User: How can an antibody grip a surface where exposed aromatic and aliphatic side chains lie among charges of both signs? The target is a cupin type-2 domain-containing protein.

Target sequence: MQASIKKLNLEDEFYTPEQCFIIEQSNSGDDPDVSIARARVEPGVTTRWHRLVGTVERYVIIQGLGRVEVGSLLPQEVAPGDIVLIPPECRQRIANIGSEDLIFLAICTPRFSDAVYFDIEDHSKGLA

Starting Fv: VH: EVTLKESGPALVKPTQTLTLTCTFSGFSLTELFRVAGWIRQPPGKALEWLANINRNDEKFYNPSLKNRLTISKDTSKNQVVLTMTNMDPVDTATYYCARSLYGDRDVWGQGTMVTVSS VL: DIQMTQSPSSLSASVGDRVTITCLASEDVSNVLAWYQQKPGKAPKLLIKAADILQSGVPSRFSGSGSGTDYTLTISSLQPEDFATYYCQQAFSFTRTFGGGTKVEIK

The two are predicted to dock like this:
Amino acid sequence: MQASIKKLNLEDEFYTPEQCFIIEQSNSGDDPDVSIARARVEPGVTTRWHRLVGTVERYVIIQGLGRVEVGSLLPQEVAPGDIVLIPPECRQRIANIGSEDLIFLAICTPRFSDAVYFDIEDHSKGLA
Amino acid sequence: EVTLKESGPALVKPTQTLTLTCTFSGFSLTELFRVAGWIRQPPGKALEWLANINRNDEKFYNPSLKNRLTISKDTSKNQVVLTMTNMDPVDTATYYCARSLYGDRDVWGQGTMVTVSS
Amino acid sequence: DIQMTQSPSSLSASVGDRVTITCLASEDVSNVLAWYQQKPGKAPKLLIKAADILQSGVPSRFSGSGSGTDYTLTISSLQPEDFATYYCQQAFSFTRTFGGGTKVEIK
Repeated sequence: MQASIKKLNLEDEFYTPEQCFIIEQSNSGDDPDVSIARARVEPGVTTRWHRLVGTVERYVIIQGLGRVEVGSLLPQEVAPGDIVLIPPECRQRIANIGSEDLIFLAICTPRFSDAVYFDIEDHSKGLA
Repeated sequence: EVTLKESGPALVKPTQTLTLTCTFSGFSLTELFRVAGWIRQPPGKALEWLANINRNDEKFYNPSLKNRLTISKDTSKNQVVLTMTNMDPVDTATYYCARSLYGDRDVWGQGTMVTVSS
Repeated sequence: DIQMTQSPSSLSASVGDRVTITCLASEDVSNVLAWYQQKPGKAPKLLIKAADILQSGVPSRFSGSGSGTDYTLTISSLQPEDFATYYCQQAFSFTRTFGGGTKVEIK
């Protein structure tokens, strides 16, 4: 890995079936141990239930008010400065309960691969 | 509806370079995709993964074929392209393109048969 | 490079039989493993992802199990439309690998 500065470019943002907007701010083979994405959830939206296989995910809340559900924990509100730690295989979702965009960083170790992401919304509804 | 279609020559001579194009319909390469790639299958044989390209243009190749393969994407044409150099009769196969996205992943093209012979 | 060893390479079975196919990885693939069904002249079809999650529209007679290096596809009661070749694939590595395939034939 060589030293570099990765500038935020909002035009890189894309929408996901998870129902959020993503910018992959850093995710490359030059830094295999960590990836960093910016996630944006619109007011009133809840992301779909999902889990990451073999990958730890961390949310760092930078804007807005959310309600997060992780594993068997009771739902909890999160605000700027709060951190959510999500072990591998652990179900997760977050809702924007505020009036502005909910923005957080998603930090994965090792770096995020699409192959480890699994939507489990249908399993979470019917398979308690 | 998302569909993928492979196109390219059905017949290639030994030593020539093969170029295959996968055209995406029903979504844009600038939007709803994470990985696109190529898989081949010789007649009567197993599937063999060839190459992947990610949304951020990161490229991955089958190690045994790495020196012969190049994958690229052209977002303006909504296409993913595979180039394979120095073709040999053992490379005769059906070539598939496929993609991955969150949720319901793994859309495949119908495949295109490529024959390598003199 | 992660090798996937699939067994058996072929099997013969009757309608209604329980069929089990195994896939062994040369190293831990942490359940990042898929199963595909392929019928002659057709592209492969995804059946199972993450070792045990059925793809939408796949009949419940199909199930996946396993962890680490050892994975299994089970068809609880074989139907006429299930005679096909089955492949496992690991996606834990960015360089994917397929198993050698298992051809399921009518007895």

Reply: It has to cover the nonpolar groups while giving buried charges a partner in place of water. Every structure and effect on binding here is a computational prediction, not a measurement. Numbering is sequential along each chain, and each trial is compared with the reference, the best design so far.

User: Suppose heavy E58Q is present. Does the antibody become a poorer binder?

Reply: Yes, a far poorer one is predicted. In CDR-H2, E58 forms a salt bridge with target R111 and a hydrogen bond to the target's G29 backbone. The variant cannot be placed reliably. Glutamine can still hydrogen-bond, so the missing charge is the likely cause.

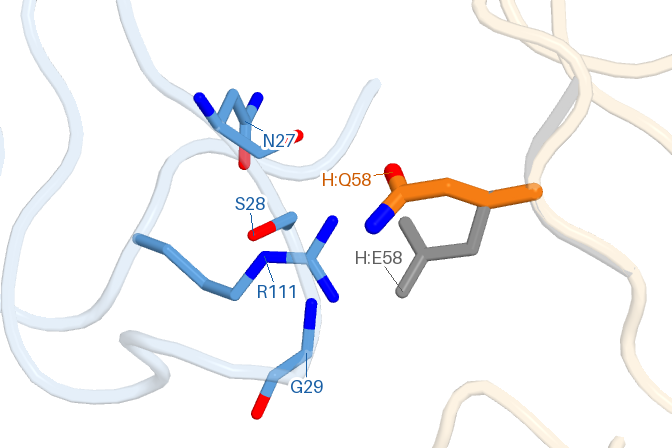
Heavy E58Q overlaid on the reference pose near target G29 and R111, with the old side chain gray, the new orange and target residues blue. In every panel, a dashed line is a polar contact in that particular model; some don't hold up in repeat predictions, and the text doesn't count them.

User: Can you tell me whether heavy V35H damages the interface?

Reply: Yes, binding is expected to suffer. V35 in CDR-H1 rests against target D114. The larger, polar histidine may not fit there, though its placement is uncertain.

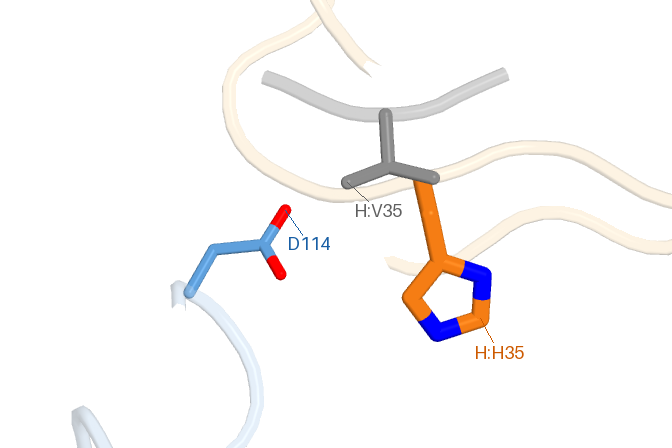
Heavy V35H beside target D114.

User: Does heavy R34M + heavy L101A + light F94Y lose affinity?

Reply: Yes, predicted affinity falls sharply. In the reference, heavy R34 meets target D114, heavy L101 grazes target P17, and light F94 lies against target R111 and S113. The variant has no dependable pose, and no single edit can be blamed.

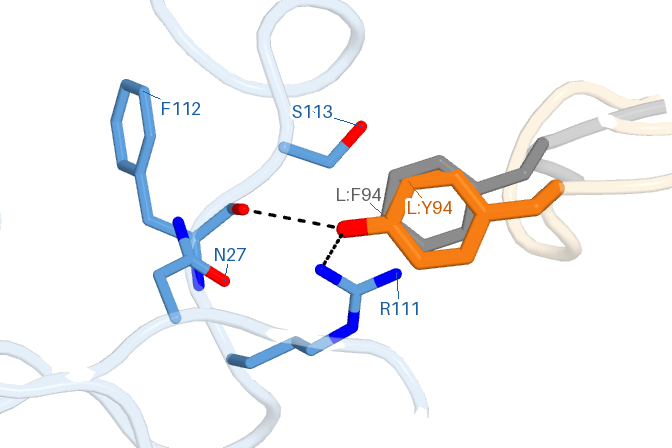
Light F94Y with target N27, R111, F112 and S113.

User: Suppose light F94Y comes alone. Is that a poorer binder?

Reply: Yes, it is modelled as poorer. The added hydroxyl may be awkward where this CDR-L3 ring meets target R111 and S113, but no trustworthy pose shows it. The smaller loss suggests that the previous heavy edits also cost something.

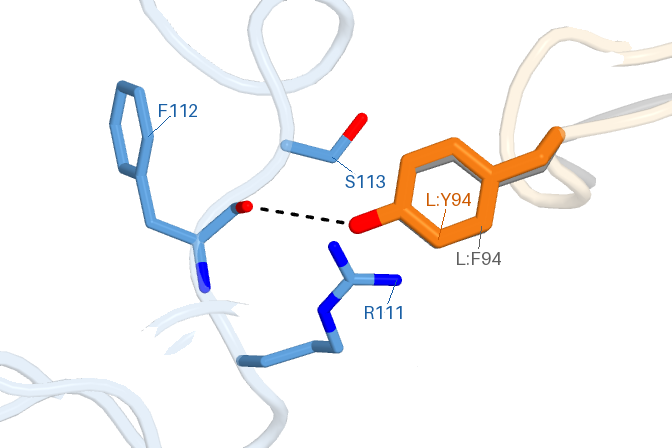
Light F94Y beside target R111, F112 and S113.

User: Does heavy R55H + S100T + R105F harm the interface?

Reply: Yes, computed binding weakens. R55 in CDR-H2 lies against target F14, while in CDR-H3 S100 skims target D114 and R105 has no consistent partner. Histidine may lack arginine's reach toward the ring, but the pose is unresolved and the edits cannot be separated.

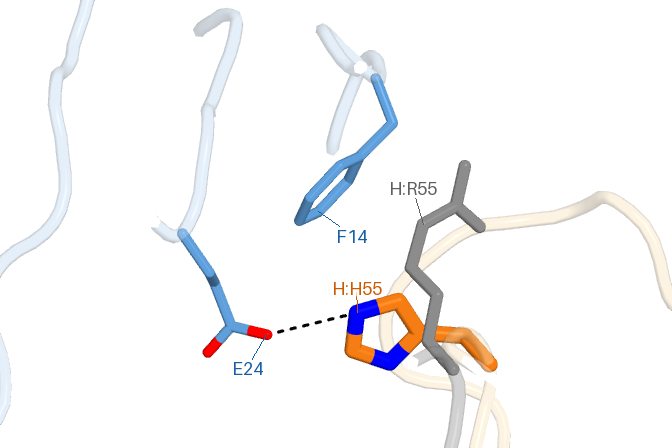
Heavy R55H with target F14 and E24.

User: Does the light S30R variant lose affinity?

Reply: No, it gains predicted affinity and becomes the reference. This CDR-L1 serine only brushes target V53, whereas arginine settles against target G54. Light A50 also gains contact with target V53. The longer side chain probably spans a gap that serine leaves open.

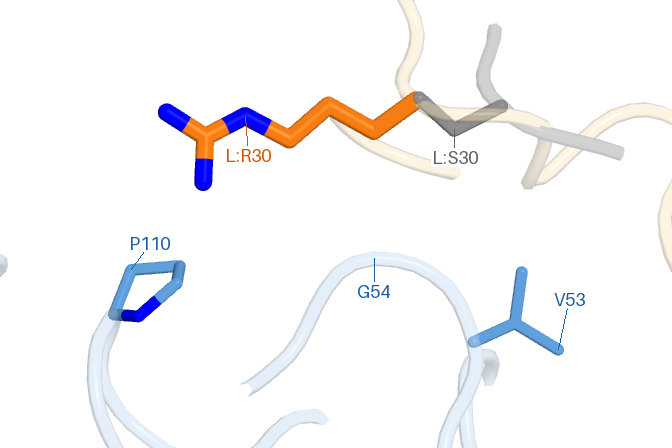
Light S30R near target V53, G54 and P110.

User: Suppose heavy Y102L + light R30N + light F94E are present. Is binding poorer?

Reply: Yes, it is predicted to be. Heavy L102 still touches target Y117, light N30 meets target V53 instead of G54, and light E94 trades ring packing for a salt bridge with target R111. Light D52 pairs with target R51 and light I53 reaches target F118, while light A50 leaves target V53. The new contacts may not repay the loss of two aromatic rings and the arginine.

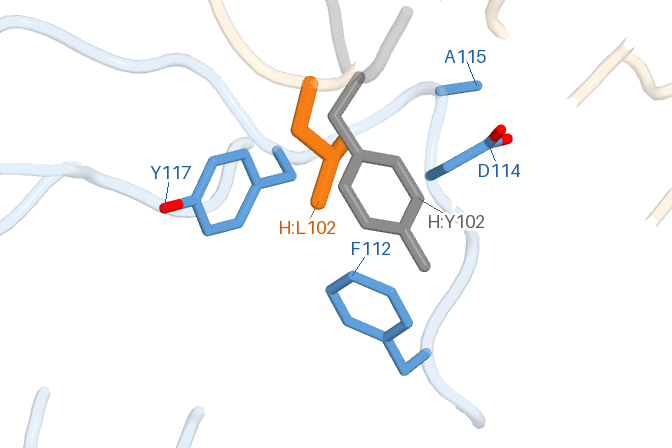
Heavy Y102L among target F112, D114, A115 and Y117.

User: Can you tell whether heavy L32T damages the interface?

Reply: No, binding is expected to hold, and the reference stays. Neither residue makes a lasting target contact from this CDR-H1 position. Neighbouring heavy F33 loses contact with target F14 at no evident cost.

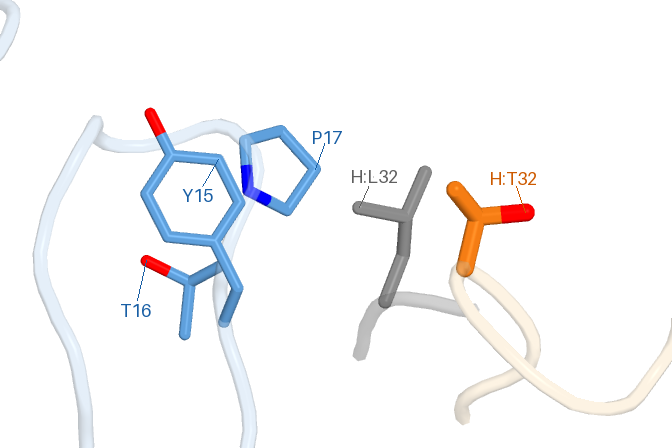
Heavy L32T near target Y15, T16 and P17.

User: Does light K49Y lose affinity?

Reply: Yes, modelled affinity drops. Both residues at this framework position lie against target F118, so a second ring brings no apparent benefit. Heavy F33 leaves target F14, but that is harmless in the previous trial, so the contacts do not explain this loss.

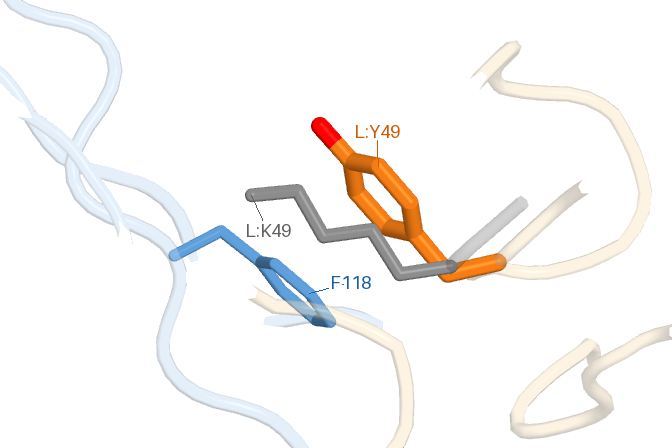
Light K49Y beside target F118.

User: Suppose light I53D is present. Does that make a poorer binder?

Reply: No, a better one by prediction, and it becomes the reference. This CDR-L2 isoleucine hardly reaches target R51, whereas aspartate forms a salt bridge with it. Giving that positive charge a close partner probably accounts for the gain.

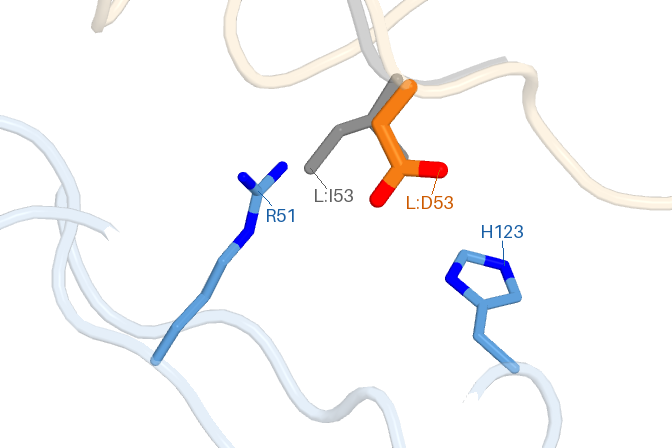
Light I53D with target R51 and H123.

User: Would heavy L32T + F33G + R34M damage the interface?

Reply: No, binding is expected to benefit, and all three edits join the reference. Where L32 has no regular partner, T32 nestles against target F14, T16 and P17 and hydrogen-bonds to the target's Y15 backbone. G33 gives up phenylalanine's contact with target T16 and only skims target D114, as position 34 does before and after. Light V32 loses target A115. Since L32T alone is neutral in an earlier reference, glycine may let the loop bring threonine into place, though no trial isolates this.

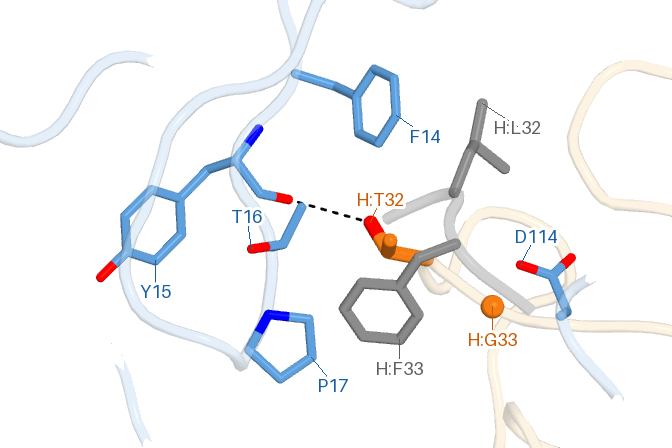
Heavy L32T + F33G with target F14, Y15, T16, P17 and D114.

User: Does the light A50W variant lose affinity?

Reply: Yes, a large loss is predicted. A50 in CDR-L2 fits against target V53 and F118. Tryptophan also reaches target R51 and E89, but the antibody shifts. Heavy V35, N54 and R55 gain contacts with target A115, S113 and E24 respectively, while heavy T32 loses target Y15, T16 and P17. The bulky ring seems to lever CDR-H1 out of position.

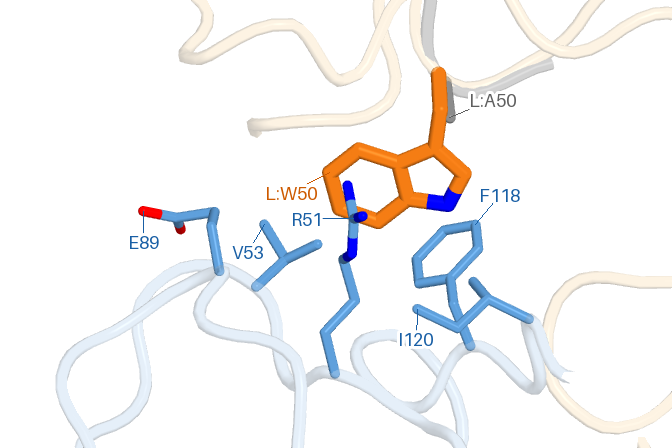
Light A50W near target R51, V53, E89 and F118, with the reference binder overlaid on the new pose.

User: Suppose heavy F60W + light R30Y + light N31E are present. Is the binder poorer?

Reply: Yes, far poorer as modelled. In the reference, heavy F60 grazes target R111, light R30 meets target G54, and light N31 brushes target V53 and E89. Glutamate might repel E89 and the bulky rings might crowd the site, but no reliable pose distinguishes these possibilities.

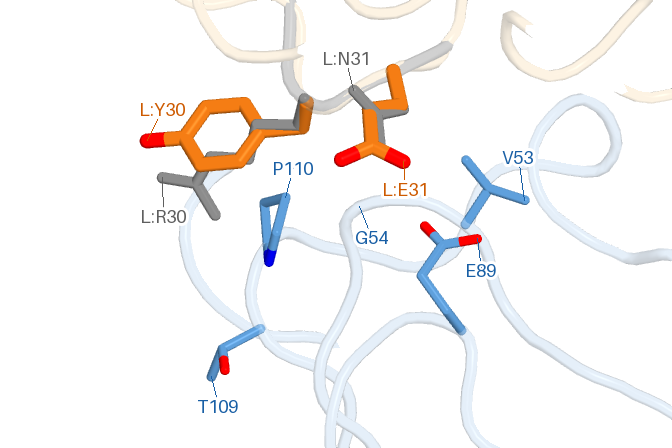
Light R30Y + N31E overlaid on the reference pose near target V53, G54 and E89.

User: Can you say whether heavy Y102F damages the interface?

Reply: No, computed binding is about the same, and the reference keeps tyrosine. Either ring in CDR-H3 contacts target P17, D114 and Y117, so the hydroxyl appears dispensable.

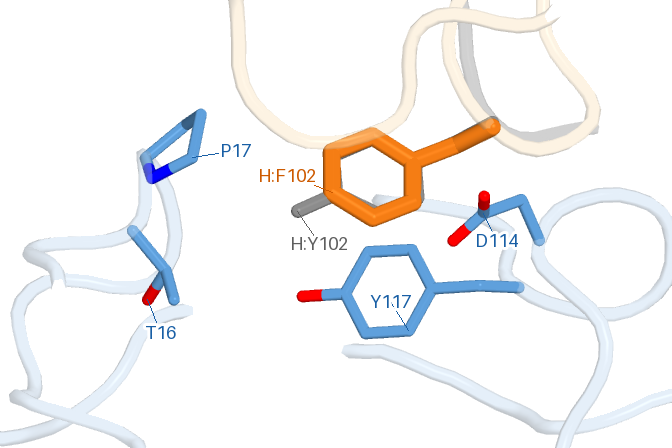
Heavy Y102F with target T16, P17, D114 and Y117.

User: Does heavy G33L + heavy Y102H + light R30V lose affinity?

Reply: Yes, predicted affinity falls steeply. Heavy H102 keeps target Y117 but loses P17 and D114, and adjacent heavy G103 loses its backbone hydrogen bond with Y117. Heavy L33 reaches target F112, light V30 retains target G54, and light V32 regains target A115. Meanwhile heavy T32 leaves target P17 and light A50 leaves target V53. Disturbed heavy loops are a plausible cause, though no edit can be singled out.

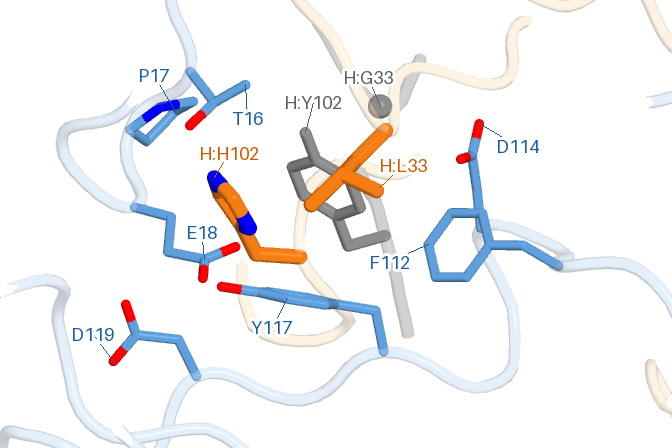
Heavy G33L + Y102H near target P17, F112, D114 and Y117.

User: Which design ranks highest overall?

Reply: The one carrying heavy L32T + F33G + R34M and light S30R + I53D. It is predicted to bind far better than the start, with a confidently modelled interface.

Its sequence: VH: EVTLKESGPALVKPTQTLTLTCTFSGFSLTETGMVAGWIRQPPGKALEWLANINRNDEKFYNPSLKNRLTISKDTSKNQVVLTMTNMDPVDTATYYCARSLYGDRDVWGQGTMVTVSS VL: DIQMTQSPSSLSASVGDRVTITCLASEDVRNVLAWYQQKPGKAPKLLIKAADDLQSGVPSRFSGSGSGTDYTLTISSLQPEDFATYYCQQAFSFTRTFGGGTKVEIK

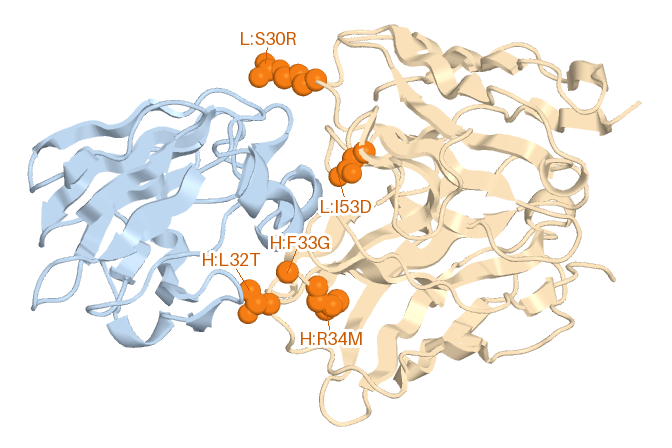
The whole complex, with the target pale blue, the binder pale orange and side chains that differ from the start as orange spheres.

User: What does this target want from a binder?

Reply: The predictions favor acidic side chains facing the target's arginines: heavy E58 at R111 and light D53 at R51. They favor phenylalanine at light 94 against target R111 and S113, and tyrosine or phenylalanine at heavy 102 against target P17, D114 and Y117, beside heavy G103's backbone hydrogen bonds. Heavy T32, accompanied by G33 and M34, suits the target stretch from F14 to P17, and light R30 supplies reach toward target G54.

They argue against neutralizing heavy E58, putting large rings at heavy 35 or light 50, and placing tyrosine at light 49 or 94. An added contact is not favored when it displaces the rest of the interface.